Q: The target is a DUF3486 family protein: MVTLIQRRWKIAKLFIGGQMARPSNIDKLPEDVRAELHSELSRTNFTGYEWLSLWLADKGYSVSKSAIQRYAVANKNEILGLQQESRFHQAQLRLNALGVAATISPGKDLGSLKNDADALLKWALFGY

The starting nanobody, numbered sequentially, is: EVQLVESGGGLVQAGGSLRLSCVASGITISDYTMAWYRQPPGNERDWVATITPKKPYYADSVKGRFTVSRDNAKNTLYLQMNSLEPEDTATYYCWDHDDNIWGQGTLVTVSS

Computed backbone of the complex, before any changes:
Amino acid sequence: MVTLIQRRWKIAKLFIGGQMARPSNIDKLPEDVRAELHSELSRTNFTGYEWLSLWLADKGYSVSKSAIQRYAVANKNEILGLQQESRFHQAQLRLNALGVAATISPGKDLGSLKNDADALLKWALFGY
Amino acid sequence: EVQLVESGGGLVQAGGSLRLSCVASGITISDYTMAWYRQPPGNERDWVATITPKKPYYADSVKGRFTVSRDNAKNTLYLQMNSLEPEDTATYYCWDHDDNIWGQGTLVTVSS
């Protein structure tokens, strides 16, 4: 469930931005290199862009410090780990939806209530 | 537990020199990526220099004037600052990049 929601958000982000924006060179970095970049930005409170540009160049990636700054601004929530907060928030939303489903159909078994809750949550998040 | 203690800050005239020290405990700094950052009064923290196991790196604003080095026997990171300018006035922080540990900082004031 969480992996599918994260994949849908990643696809939706690219799709929403695809009209006027292109993936940056940072989006093309290997996942482990990009994770290190995120970690450094988080630990320095979004400083050291000049160092990060030199560090990436040493790894064979040509990325300017201004490109890193623009990426950091655009992805601040992900870099700060709001992805984990989103997982906890999604768990709370599921529990709330389950409560609503149980109120509507109090005699249903838990498996059926989870299906109803998923439908309610899907409608709440995506409108369908 | 890793601890970093900076020292060597003070008041110096423009054109002068100063050497900052960062004594590490709980790690062997020779194998670590270590850095110096500075925070000018009322401004954001800014990168100064990094030393990896392979080589040092410098911000353009300090290149040619500052030298980062380490003394493995003393487990100490140094920042030699030459040709100091009033714009170099800041609190200087030692950073253990690998463990994400910051020192408490040492104040450098460069007067005209």

A: Every structure and binding outcome here is a model's prediction, not a measurement.

Q: Does binding get worse or better with the nanobody swap T50→Y?

A: Much worse, the model predicts. T50, in CDR2, rests against the target's W51, and with tyrosine no reliable complex emerges. The site may be closely fitted to threonine.

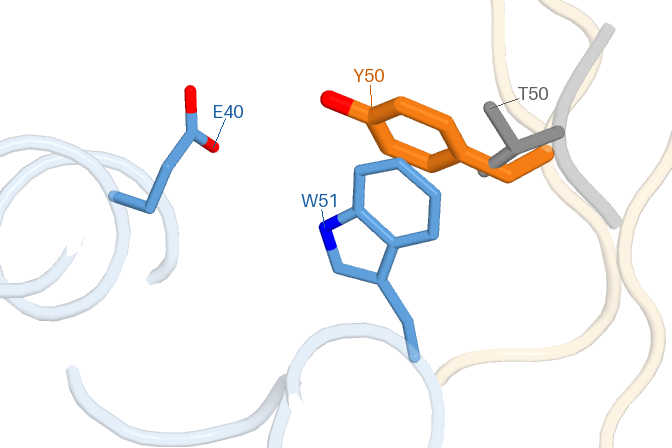
T50→Y near the target's E40 and W51, with the old side chain gray, the new one orange and target residues blue. Only one of the repeated predictions is pictured each time, with dashes for its possible hydrogen bonds; the text goes by what most predictions agree on, which may be fewer bonds.

Q: How would you characterise the impact of H97→K on the bound state?

A: The modelled bound state is stabilised. H97, in CDR3, hydrogen-bonds to the target's E40. Lysine packs against E40 and forms salt bridges with it and the target's E36, keeping the backbone hydrogen bond to the target's R43. A long, positive side chain probably suits this acidic patch. This mutant becomes the parent.

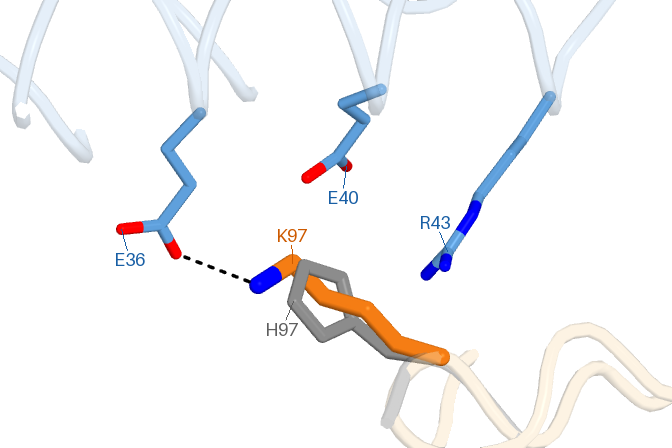
H97→K with the target's E36, E40 and R43.

Q: Any binding penalty from P56→I?

A: None predicted, and no bonus either. Neither residue makes lasting contact with the target from this CDR2 position, so the parent stands.

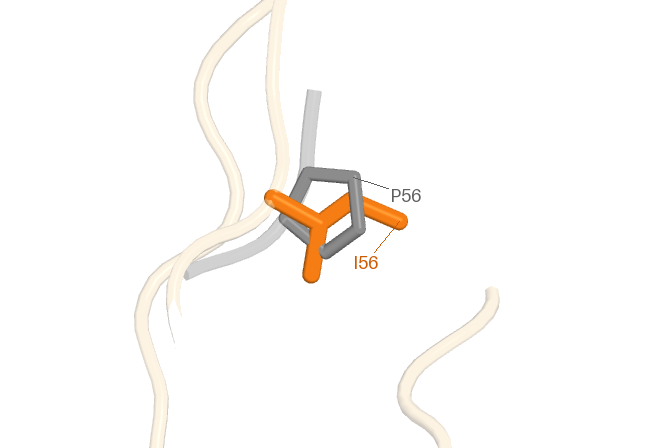
P56→I, with no target residue close enough to draw.

Q: Is it true that P53→R would leave binding unaffected?

A: Yes, essentially unaffected in the prediction. This CDR2 proline has no regular partner on the target, and arginine finds none for its charge. Proline stays.

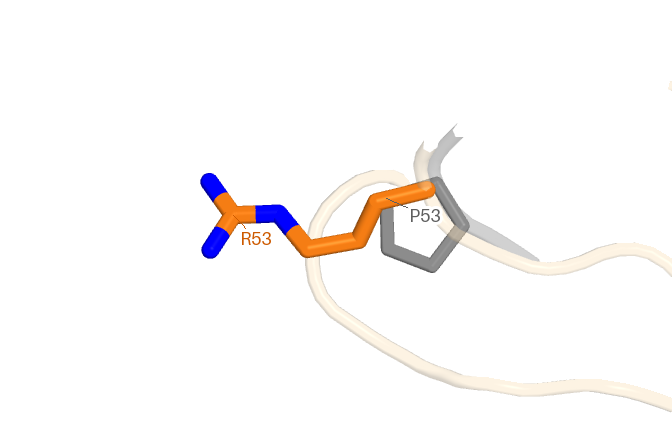
P53→R, with no target residue in drawing range.

Q: Would T50→V be worth keeping?

A: No, predicted binding declines sharply. Threonine's packing against the target's W51 gives way to an uncertain placement of the nanobody. Valine is nearly the same size, so bulk alone cannot explain this position. Threonine's hydroxyl may matter, although no hydrogen bond from it to the target is seen.

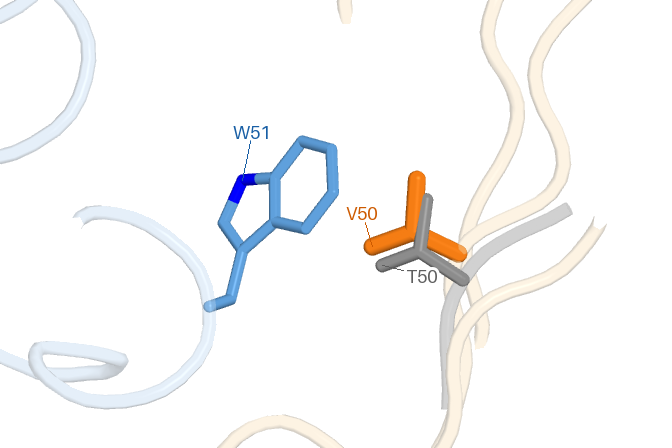
T50→V beside the target's W51.

Q: Does binding get worse or better with Y32→H?

A: Better, by the model's estimate. Neither side chain holds a contact with the target from this CDR1 position, so contacts don't explain the gain. The mutant is the new parent.

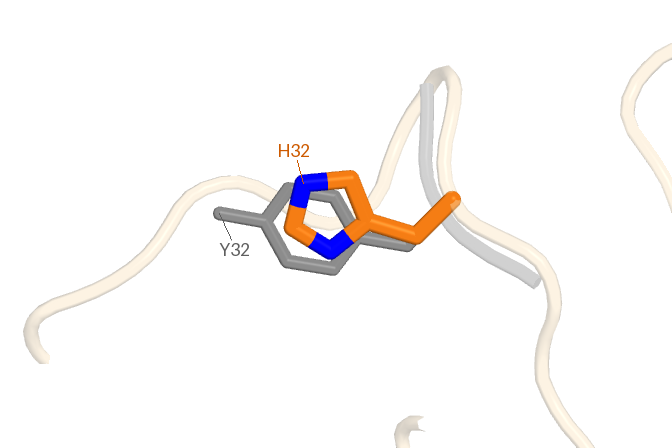
Y32→H, with no target residue near enough to show.

Q: What does G26→S + P53→R + P56→I do to the bound state?

A: The computed bound state is about the same. Position 26 in CDR1 and both CDR2 positions lack stable target contacts before and after. The parent is retained.

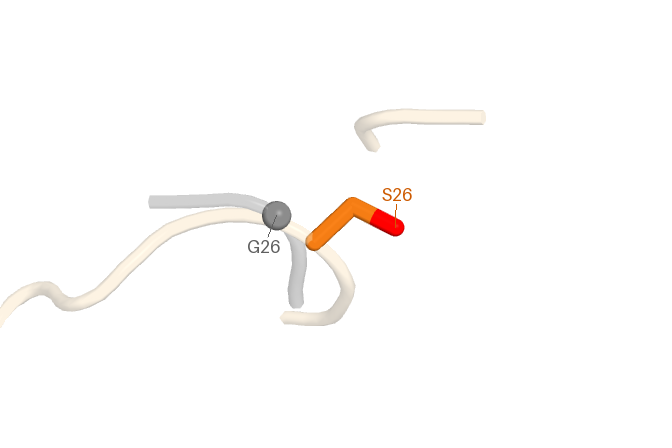
G26→S, with no target residue close enough to draw.

Q: Any penalty from P56→I alone on this parent?

A: No penalty is expected, nor any bonus. Isoleucine again finds no target surface to settle against, and the parent keeps its proline.

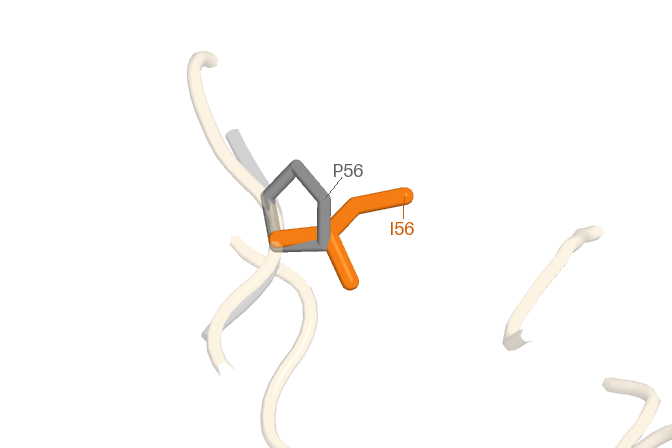
P56→I, with no target residue in drawing range.

Q: Would K55→Q + Y57→H + Y58→F leave binding unaffected?

A: No, predicted binding drops, and the parent stays. In CDR2, Y57 packs against the target's W51, L54 and D58 and hydrogen-bonds to D58; histidine keeps only the W51 packing. Glutamine loses K55's light touch on D58. The nanobody's Y58 grazes the target's E50 and L54, whereas phenylalanine grazes only E50.

Framework residue Y37 gains contact with the target's G48, but apparently not enough to compensate. The weakened hold around D58 is a plausible cause, though no swap is isolated.

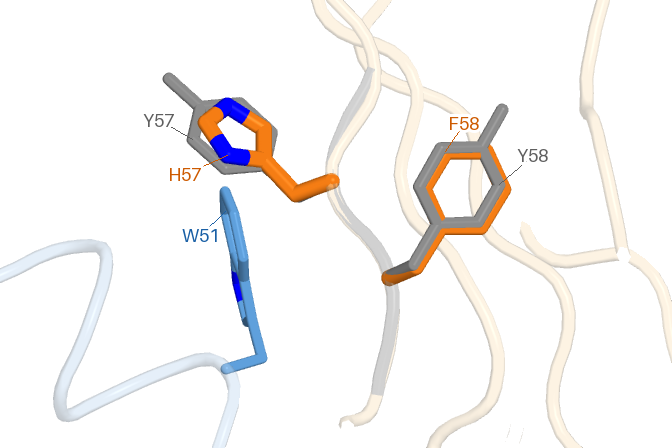
Y57→H + Y58→F near the target's W51, with the old binder laid onto the new pose.

Q: Would T50→W + Y58→M + N100→Y be worth keeping?

A: No, modelled binding falls steeply. In the parent, T50 lies against the target's W51, Y58 brushes its E50 and L54, and N100 in CDR3 packs on its R43. The mutant has no dependable bound arrangement. Given the earlier swaps at 50, losing threonine may suffice, but the other changes could contribute.

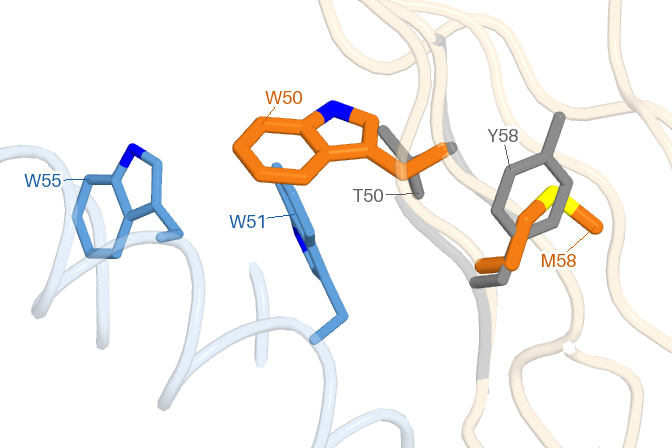
T50→W + Y58→M near the target's W51 and W55, with the mutant laid onto the parent's pose.

Q: Is binding worse or better with T52→I?

A: Far worse in the prediction, so threonine stays. T52, in CDR2, only skims the target's W51, while isoleucine packs against it. That added contact doesn't explain the loss. Perhaps a larger, nonpolar side chain disturbs how the loop sits.

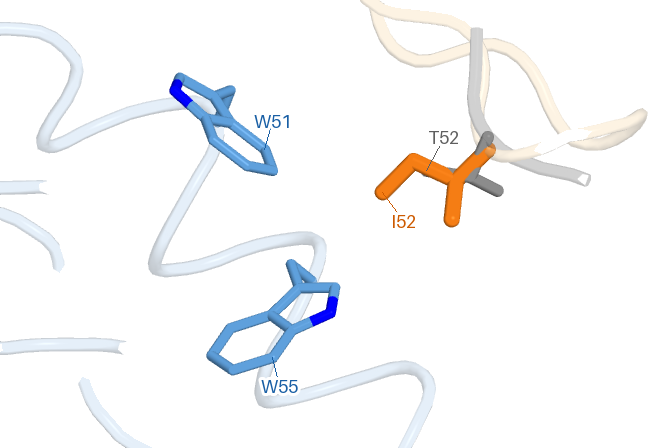
T52→I near the target's W51 and W55, with the old binder laid onto the new pose.

Q: How does D31→T + K97→R + D98→E affect the bound state?

A: It is predicted to be largely unaltered. Arginine keeps lysine's salt bridges to the target's E36 and E40 and the backbone hydrogen bond to its R43. It adds packing on E36 but brings positive charge near R43. E98 in CDR3 now brushes R43, position 31 in CDR1 stays out of contact, and the nanobody's Y37 loses its packing on the target's T44. Gains and losses may cancel, and the parent remains.

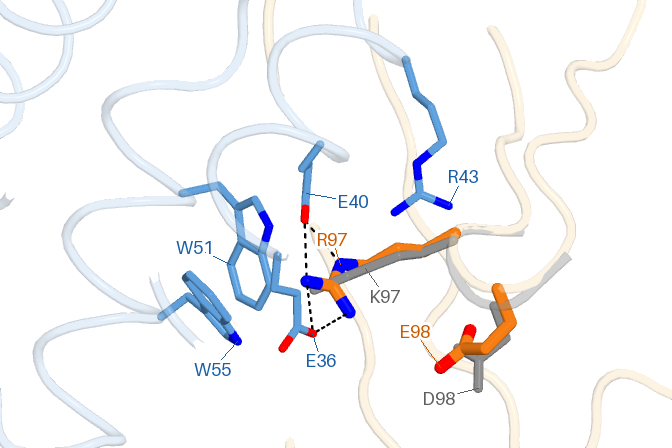
K97→R + D98→E with the target's E36, E40, R43, W51 and W55.

Q: Any binding penalty from N100→E?

A: Yes, a large predicted penalty. Glutamate keeps asparagine's packing against the target's R43 and adds a salt bridge to it, so the contacts don't account for the result. One possibility is that the bridge fails to repay the cost of stripping water from a new charge. Asparagine is kept.

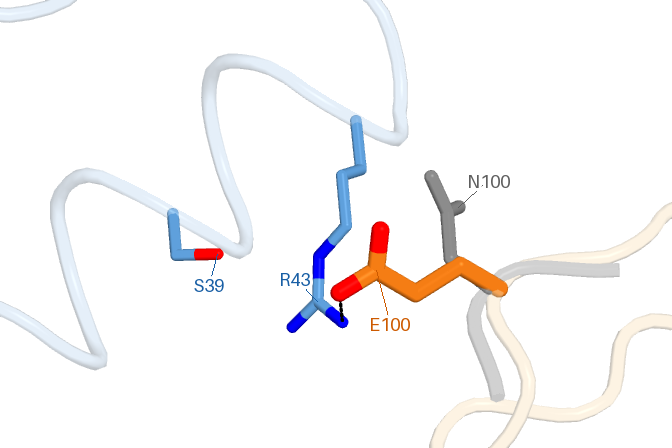
N100→E beside the target's S39 and R43.

Q: Would P53→R leave the current parent's binding unaffected?

A: Yes, the model shows essentially no change. Arginine still does not engage the target, and the swap is left out.

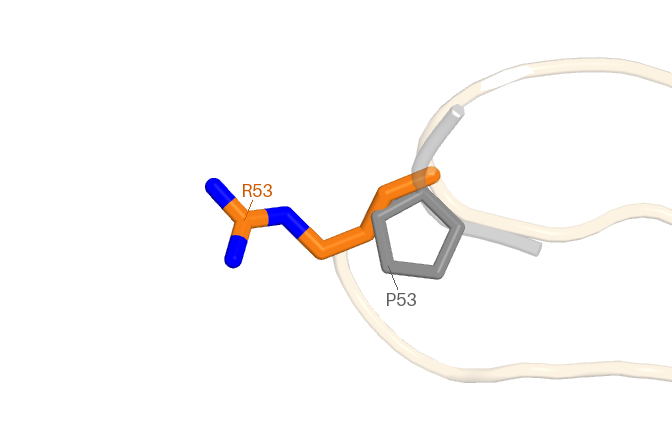
P53→R, with no target residue near enough to show.

Q: Would G26→S by itself be worth keeping?

A: Not especially; computed binding barely changes. Neither glycine nor serine has a persistent target contact here, so glycine stays.

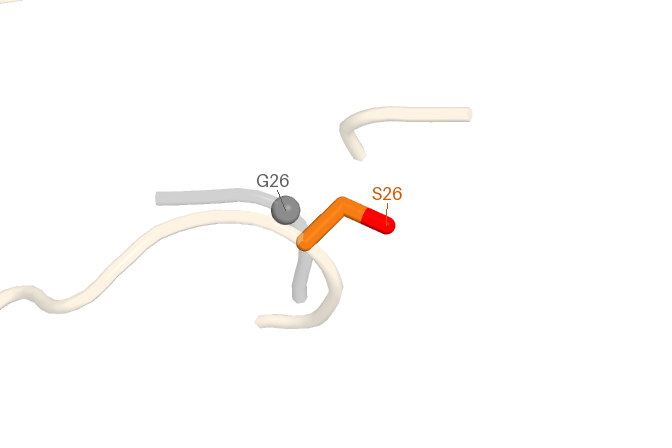
G26→S, with no target residue in drawing range.

Q: Does binding get worse or better with T33→P + P56→I + D98→E?

A: Better, the model suggests, and this mutant becomes the parent. None of these positions contacts the target consistently, before or after. K97 even loses its salt bridge to the target's E36 and its packing on E40, so contacts don't explain the gain. Proline might stiffen CDR1, but T33→P is never tried alone and cannot be given the credit.

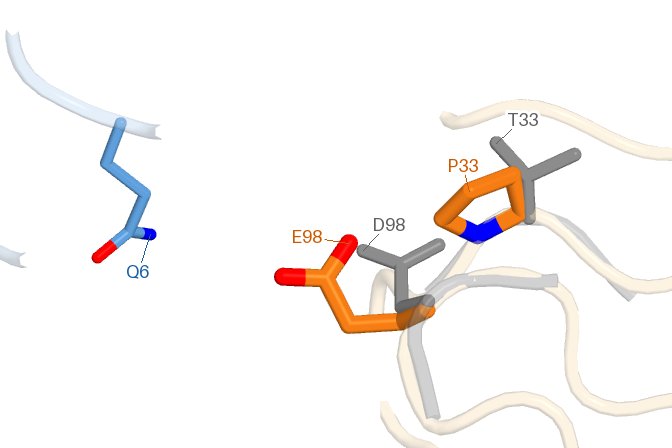
T33→P + D98→E with the target's Q6, the old binder laid onto the new pose.

Q: Which design comes out best overall?

A: That last mutant, carrying Y32→H + T33→P + P56→I + H97→K + D98→E. It is predicted to bind far better than the start, with a confidently modelled interface: EVQLVESGGGLVQAGGSLRLSCVASGITISDHPMAWYRQPPGNERDWVATITPKKIYYADSVKGRFTVSRDNAKNTLYLQMNSLEPEDTATYYCWDKEDNIWGQGTLVTVSS

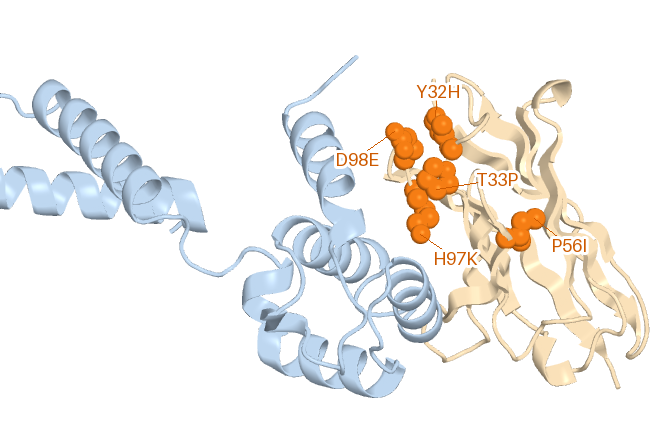
The whole final complex, with the target pale blue, the binder pale orange and side chains that differ from the start as orange spheres.

Q: What does this target want from a binder?

A: The predictions favor aromatic packing on its helical surface, with polar anchors alongside. The nanobody's W47 covers the target's E50, W51 and L54. Its W95 lies across the target's E40, R43 and T44, while its Y37 and W102 also meet T44. These residues are never swapped, so their importance is inferred from contacts.

Position 97 favors a long, positive side chain facing the target's E40: lysine, or possibly arginine. The target's D58 takes a salt bridge from K55 and a hydrogen bond from Y57, and the mutant altering both fares worse. The predictions also favor small, polar threonines at 50 and 52 beside the target's W51, and neutral asparagine at 100 against its R43.

They disfavor valine or aromatics at 50, isoleucine at 52 and glutamate at 100, even though the last two add contacts. Single swaps at 26, 53 and 56 do little, yet histidine at 32 improves predicted binding without a steady contact, so positions outside the interface can still matter.